Engineer: The target is large ribosomal subunit protein bL9c from Batrachospermaceae: MTKKYIELILNEKIEHLGKDGDKIRVSMGYARNYLLPENKASRITSVTLKQIKASQEKHFLLKQEEQIKALELKAILETIYKFTIKKVFNKTGQIFGSVSEKDICKSILDNTGKNIHKNQVILPIIKNIGNYLFKVNLCEDIIAHLEVQVLPEK

The starting binder is: DDDDEEDERIPNKFVRKMKRKKKRIIRLLSRGGSGAASAAQSLFSSLASLALYYNKNYHNAKSYKYFIYQFIKIMSNLNKAIRRVRRRRRRQ

Here is the predicted structure of the unmutated complex.
């Protein structure tokens, strides 16, 4: 009897072996008794390799599409740069309520036609009129640096 | 003669279009005035549409990665130009 090893493709992250899609080399017994029956790994065939490469290419292309759209929006936002919000204020000089991320998203939608989720907006606490710097996280490593001007509404 | 290949020529045409649109955007922003931001938005969308078109239709081309790199480079240069225009306005 000779020791036998087999190369497999992981279907999920397994500690000490690798990540989803990694090629691994394991004993035949470990493969036959654990990884294959539980569908934690798949045999390497020309079909399997082609399917993995196609999936990786599709994921890469979708990621590039997302980045292109984020770069467009960054340029549009930073060209406008200053977003004006009008709020009712009280006699003490404080805004009735506060400026929220939702207010920013509405202003961006009104000026650009693009929807931004409030979780993407990084805004300081704003309770008075004035100018404040804020950021919008558009994509991994793509951040728009903007200014909000809060003005009184009669 | 690698520069004369059909795949090579297609990305050069798209890159030239992007560079022309970049120059127009910089001119519009530098002159300012009513509607300059809106006109620049249209050109930014045109740039993105060009890149998205290439991404959909030419992702298998040998030159695909070169084109995406050129798009990112052009957008980086635009961002620097936008920041320069903004700094000049603050000094005034």
């Amino acid at each position: 009897m000779t020791k036998k090893y087999i190369e497999l493709i992981l279907n999920e992250k397994i500690e000490h072996l690798g990540k989803d899609g990694d090629k691994i080399r394991v004993s035949m017994g470990y493969a036959r008794n654990y990884l294959l029956p539980e569908n934690k790994a798949s045999r390497i065939t020309s079909v399997t390799l082609k399917q993995i490469k196609a999936s990786q290419e599709k994921h890469f292309l979708l990621k590039q599409e997302e980045q292109i759209k984020a770069l467009e929006l960054k340029a549009i936002l930073e060209t406008i740069y200053k977003f004006t919000i009008k709020k009712v204020f009280n006699k003490t000089g404080q805004i009735f309520g506060s400026v929220s991320e939702k207010d920013i998203c509405k202003s961006i939608l009104d000026n650009t036609g693009k929807n931004i989720h409030k979780n993407q907006v990084i805004l300081p606490i704003i309770k008075n009129i004035g100018n404040y710097l804020f950021k919008v996280n558009l994509c991994e490593d793509i951040i728009a640096h903007l200014e909000v001007q809060v003005l009184p509404e009669k | 003669d690698d520069d004369d290949e059909e795949d090579e020529r297609i990305p050069n045409k798209f890159v030239r279009k992007m560079k022309r649109k970049k120059k127009r955007i910089i001119r519009l922003l530098s002159r300012g005035g009513s509607g300059a931001a809106s006109a620049a938005q249209s050109l930014f969308s045109s740039l993105a549409s060009l890149a998205l078109y290439y991404n959909k239709n030419y992702h298998n081309a040998k030159s695909y990665k070169y084109f995406i790199y050129q798009f990112i480079k052009i957008m980086s240069n635009l961002n620097k130009a936008i920041r320069r225009v903004r700094r000049r306005r603050r000094r005034q």

Analyst: Every structure and binding effect here is computed, not measured.

Engineer: Binder Ile68, in helix 3, rests against target Gln64. Would p.Ile68Tyr loosen the binder's grip?

Analyst: No, the predicted grip tightens, and this becomes the baseline. Tyrosine keeps that contact and adds a hydrogen bond to target Gln67, which probably explains the gain.

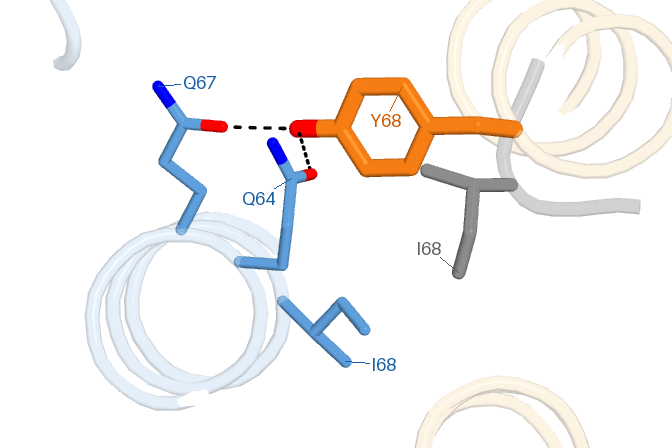
Binder p.Ile68Tyr, old side chain gray and new orange, with target Gln64, Gln67 and Ile68 in blue. Throughout, dashed lines are the polar contacts of just the one model drawn; the text goes by what most predictions agree on, which may be fewer bonds.

Engineer: Binder Ala37, in helix 2, grazes target Thr79. Tell me plainly whether p.Ala37Arg helps or harms.

Analyst: Neither, really, in the prediction, so alanine stays. Arginine lies more fully against target Thr79, but that extra contact seems to be worth little.

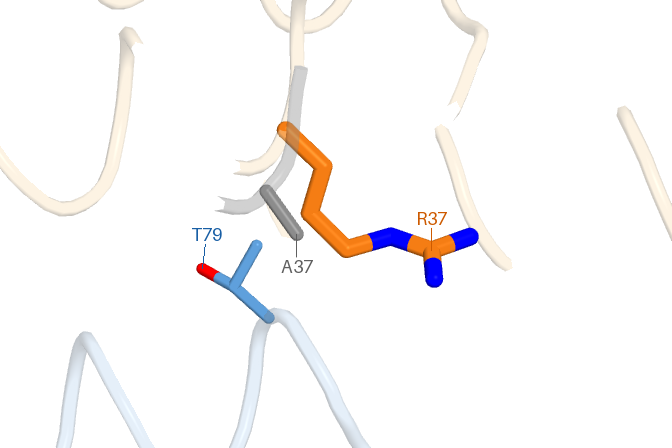
Binder p.Ala37Arg with target Thr79.

Engineer: Binder Arg83, in helix 3, has no consistent partner on the target. Is p.Arg83Glu predicted to bind more strongly?

Analyst: No, it appears to bind far more weakly, with no reliable placement on the target. Reversing the charge may create repulsion from nearby target Glu78. Arginine stays.

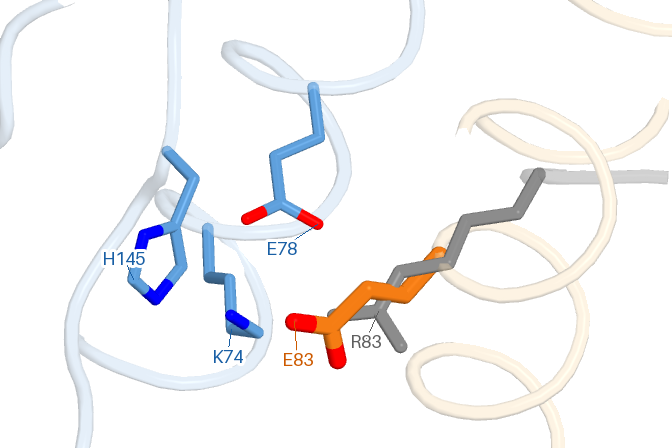
Binder p.Arg83Glu with target Lys74, Glu78 and His145.

Engineer: Binder Asn79, in helix 3, just brushes target Lys74. Does p.Asn79Glu make a weaker binder?

Analyst: Yes, weaker as modelled, so it is dropped. Glutamate might seem a natural partner for that lysine, but the binder sits differently and the new residue finds no lasting contact. Negative charge may be unwelcome along this stretch.

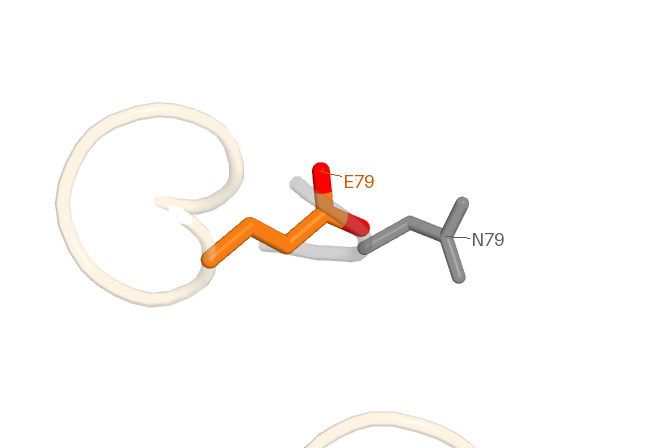
Binder p.Asn79Glu, the old binder overlaid on the new pose, with no target residue near enough to draw.

Engineer: Binder Ile82, in helix 3, lies against target Ala75 and Glu78. Does p.Ile82Ala leave binding unchanged?

Analyst: No, predicted binding falls sharply, so isoleucine stays. The binder shifts, alanine only skims target Thr79, and binder Leu52 loses contact with target Ile68. The larger hydrophobic side chain probably helps seat the whole interface.

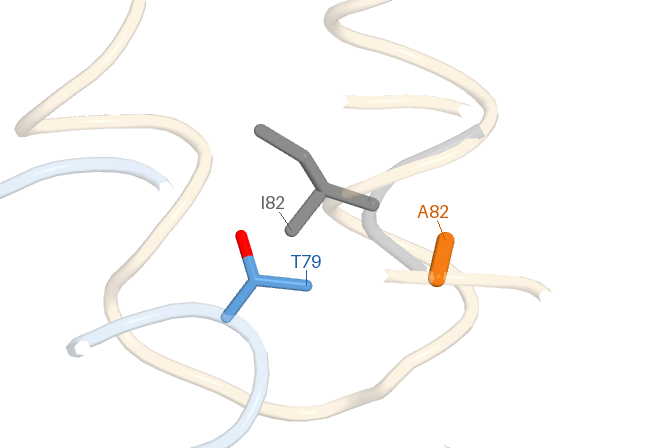
Binder p.Ile82Ala with target Thr79, the old binder overlaid on the new pose.

Engineer: Binder His59, in a loop, touches target Glu57 and Leu61 and hydrogen-bonds to the glutamate. Would p.His59Pro lose grip?

Analyst: No, the computed grip stays about the same, and the baseline stands. Proline keeps only the contact with target Leu61, suggesting that the hydrogen bond contributes little.

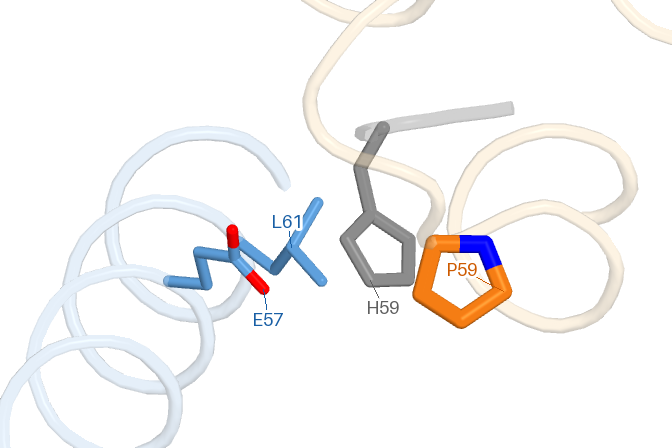
Binder p.His59Pro with target Glu57 and Leu61.

Engineer: In binder helix 2, Phe44 meets target Ala75 and Ile76, Ala51 meets target Ile68, and Leu52 meets target Glu65, Ile68 and Lys69. Binder Arg86, in helix 3, meets target Tyr81. Does p.Phe44Met + p.Ala51Leu + p.Leu52Phe + p.Arg86Lys help or harm?

Analyst: It harms predicted binding badly, leaving no dependable pose, and none of it is kept. Two bulkier side chains may crowd target Ile68, though no single edit can be blamed.

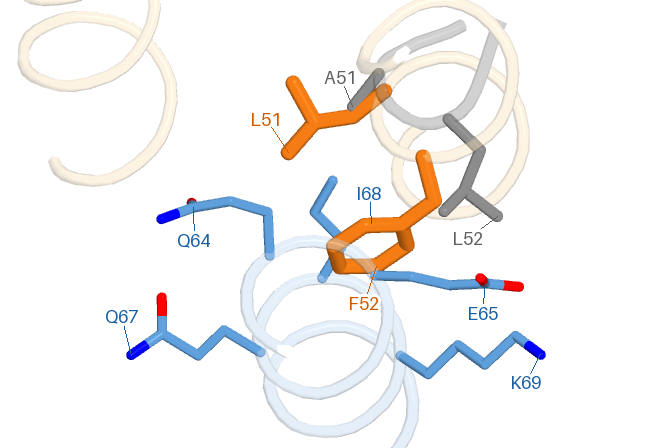
Binder p.Leu52Phe + p.Ala51Leu overlaid on the earlier pose, with target Glu65, Ile68 and Lys69.

Engineer: Binder Ala48, in helix 2, touches target Glu72, and binder Phe71, in helix 3, touches target Ile68. With binder Phe44 and Ile82 also changed, both beside target Ala75, is p.Phe44Arg + p.Ala48Gly + p.Phe71Val + p.Ile82Thr predicted to bind more strongly?

Analyst: No, far more weakly, and the baseline stands. No convincing complex emerges. Lost hydrophobic surface and a helix-loosening glycine could both contribute, but their effects cannot be separated.

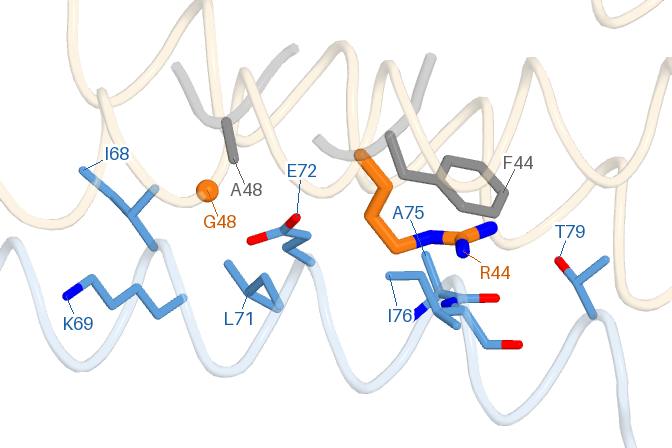
Binder p.Phe44Arg + p.Ala48Gly overlaid on the earlier pose, with target Glu72, Ala75 and Ile76.

Engineer: Does p.Phe71Ile alone, replacing the binder's ring against target Ile68, make a weaker binder?

Analyst: Yes, a much weaker one by prediction, with no trustworthy pose, so phenylalanine stays. Being hydrophobic is apparently not enough here: the shorter, branched isoleucine probably cannot fill the ring's space.

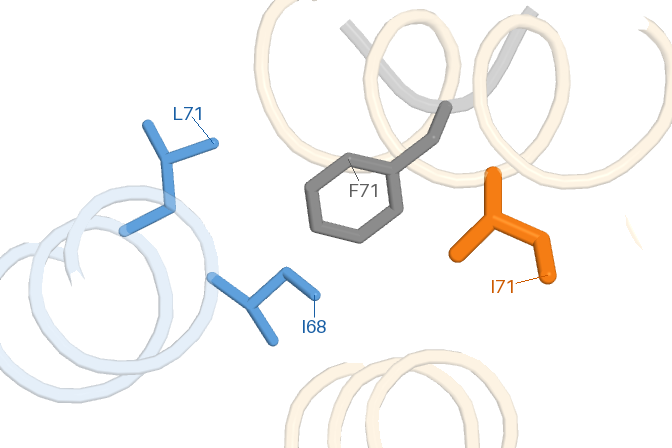
Binder p.Phe71Ile with target Ile68 and Leu71.

Engineer: Binder Tyr68 leans on target Gln64 and hydrogen-bonds to target Gln67. Does p.Tyr68Lys leave binding unchanged?

Analyst: Yes, essentially unchanged as modelled, and tyrosine stays. The binder shifts and lysine hydrogen-bonds to target Gln64. These glutamines seem to accept more than one long hydrogen-bond donor.

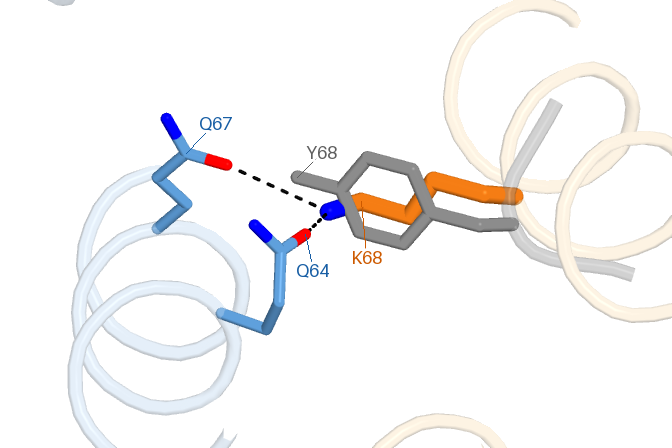
Binder p.Tyr68Lys with target Gln64 and Gln67.

Engineer: Binder Ala48 and Phe71 still meet target Glu72 and Ile68 respectively, binder Asn79 grazes target Lys74, and binder Arg83 has no regular partner. Would p.Ala48Trp + p.Phe71Arg + p.Asn79Gln + p.Arg83Asn lose grip?

Analyst: Yes, the predicted grip loosens greatly, with no clear docking position, and the variant is dropped. Tryptophan may not fit alanine's space, and arginine puts charge against a hydrophobic patch, but neither edit is isolated.

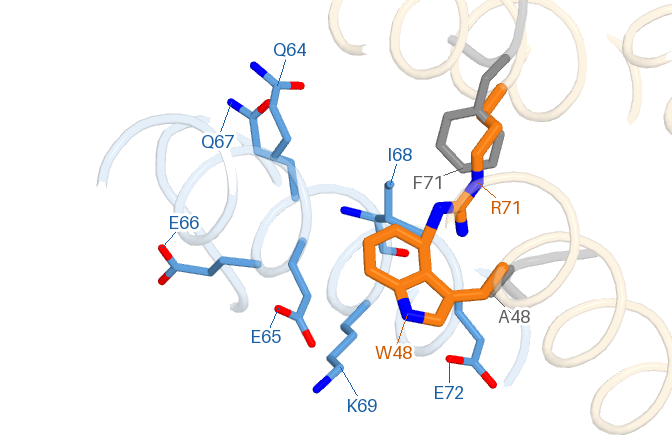
Binder p.Ala48Trp + p.Phe71Arg overlaid on the earlier pose, with target Ile68, Lys69 and Glu72.

Engineer: Binder Met75, in helix 3, sits against target Leu71. Tell me whether p.Met75Leu helps or harms.

Analyst: It harms predicted binding, so methionine stays. Leucine still touches target Leu71, as binder Ile72 now does too. Binder Asn79 also settles against target Lys74 and hydrogen-bonds to the backbone of target Ala75. These contacts do not explain the loss.

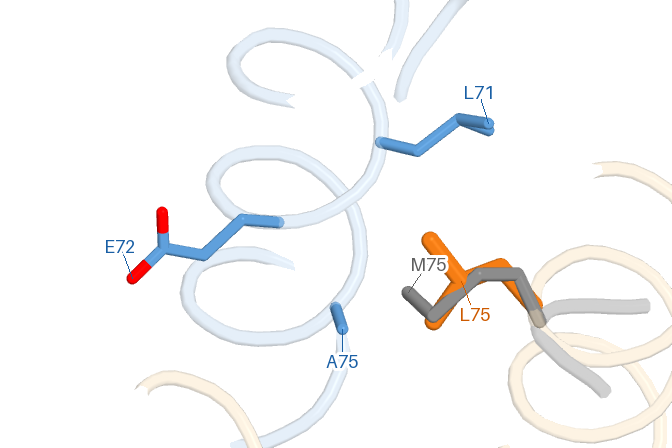
Binder p.Met75Leu with target Leu71, Glu72 and Ala75.

Engineer: Binder Phe44 covers target Ala75 and Ile76. Is p.Phe44Ile predicted to bind more strongly?

Analyst: Yes, it appears to, and it joins p.Ile68Tyr in the baseline. Isoleucine keeps both contacts and adds target Glu72. Elsewhere, binder Asn55 meets target Ile68, binder Asn79 meets target Lys74, and binder Arg83 forms a salt bridge with target Glu78. A more compact hydrophobic residue may let both helices settle closer.

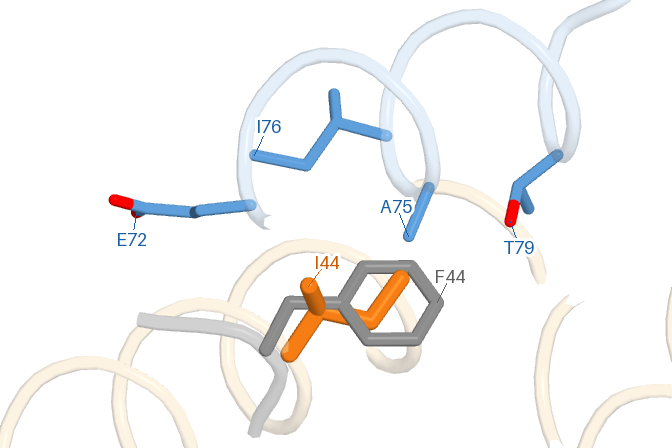
Binder p.Phe44Ile with target Glu72, Ala75, Ile76 and Thr79.

Engineer: Binder Tyr64, in helix 3, touches target Phe60 and hydrogen-bonds to target Gln64. Does p.Tyr64Phe weaken the binder?

Analyst: It is not predicted to be weaker, just equivalent, so tyrosine stays. Phenylalanine loses the hydrogen bond but touches both target residues, suggesting that the hydroxyl is dispensable.

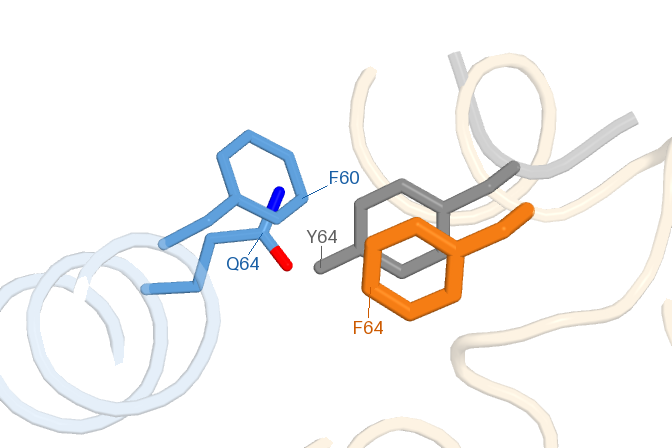
Binder p.Tyr64Phe with target Phe60 and Gln64.

Engineer: In binder helix 2, Gln41 contacts target Ile76 and Ile80, and Asn55 contacts target Ile68. Binder Met75 and Asn79 contact target Leu71 and Lys74 respectively. Does p.Gln41Ile + p.Asn55Val + p.Met75Phe + p.Asn79Ile leave binding unchanged?

Analyst: No, predicted binding goes up, and all four enter the baseline. Those contacts persist, while binder Phe75 adds target Glu72 and Ala75, binder Ile79 adds target Ala75, and binder Lys56 reaches target Glu65. Hydrophobic side chains probably suit this largely nonpolar surface better than amides do, but no edit earns the credit alone.

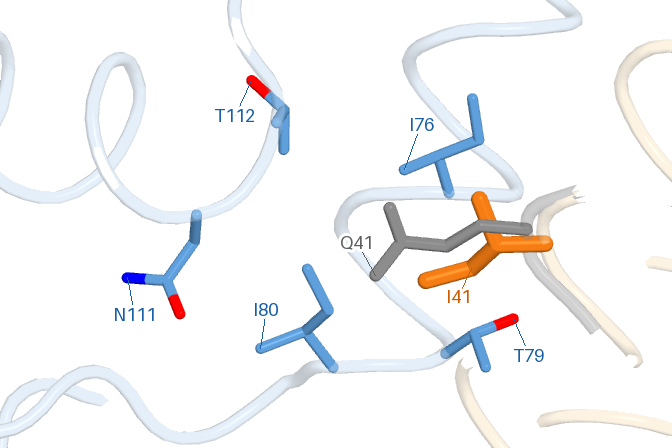
Binder p.Gln41Ile with target Ile76, Thr79 and Ile80.

Engineer: Binder Ile44 nestles against target Glu72, Ala75 and Ile76. Would p.Ile44Thr lose grip?

Analyst: Yes, the modelled grip loosens drastically and the pose becomes uncertain, so isoleucine stays. Threonine is similarly branched but smaller, and its hydroxyl is probably costly to bury here.

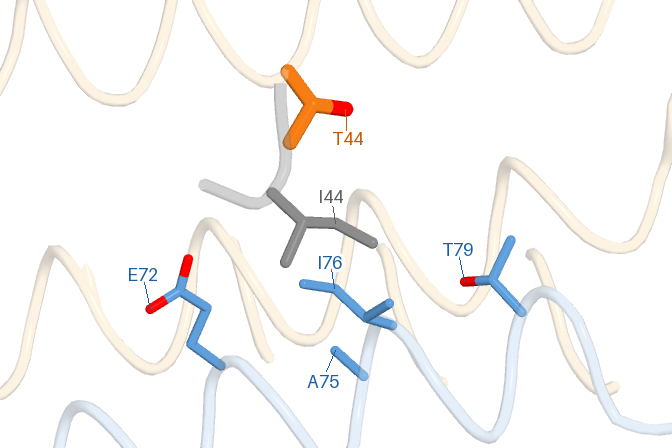
Binder p.Ile44Thr overlaid on the earlier pose, with target Glu72, Ala75 and Ile76.

Engineer: Which design is best overall?

Analyst: The one carrying p.Gln41Ile + p.Phe44Ile + p.Asn55Val + p.Ile68Tyr + p.Met75Phe + p.Asn79Ile. It is predicted to bind far better than the starting binder, with a confidently modelled interface.

Its sequence is: DDDDEEDERIPNKFVRKMKRKKKRIIRLLSRGGSGAASAAISLISSLASLALYYVKNYHNAKSYKYFYYQFIKIFSNLIKAIRRVRRRRRRQ

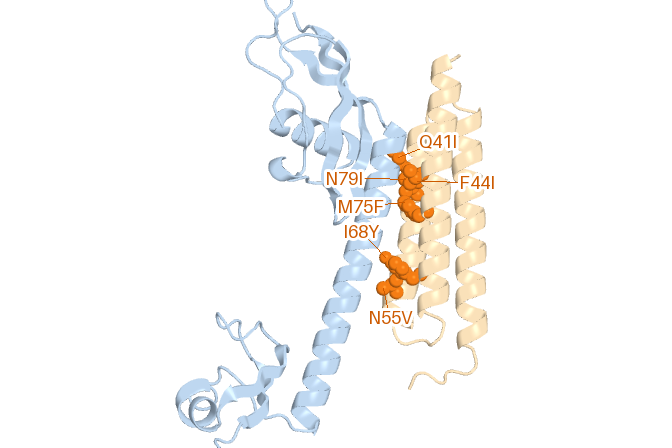
The final complex, target pale blue and binder pale orange, with side chains that differ from the start as orange spheres.

Engineer: What does this target want from a binder?

Analyst: The predictions favor two binder helices covering the hydrophobic strip of target Ile68, Leu71, Ala75, Ile76 and Ile80. On the binder, that means compact, nonpolar Ile44, aromatic Phe71 and the bulk of Ile82, with Ile41, Val55, Phe75 and Ile79 favored as a group.

Beside that strip, they favor a long hydrogen-bond donor at binder position 68, facing target Gln64 and Gln67, and binder Arg83 opposite target Glu78. Binder positions 37, 59 and 64 tolerate the edits tried.

In the binder, the predictions argue against glutamate at 79 or 83, threonine at 44, leucine at 75 and smaller side chains at 71 or 82. Extra bulk at 48, 51 and 52 is also suspect, though that evidence comes only from combined edits.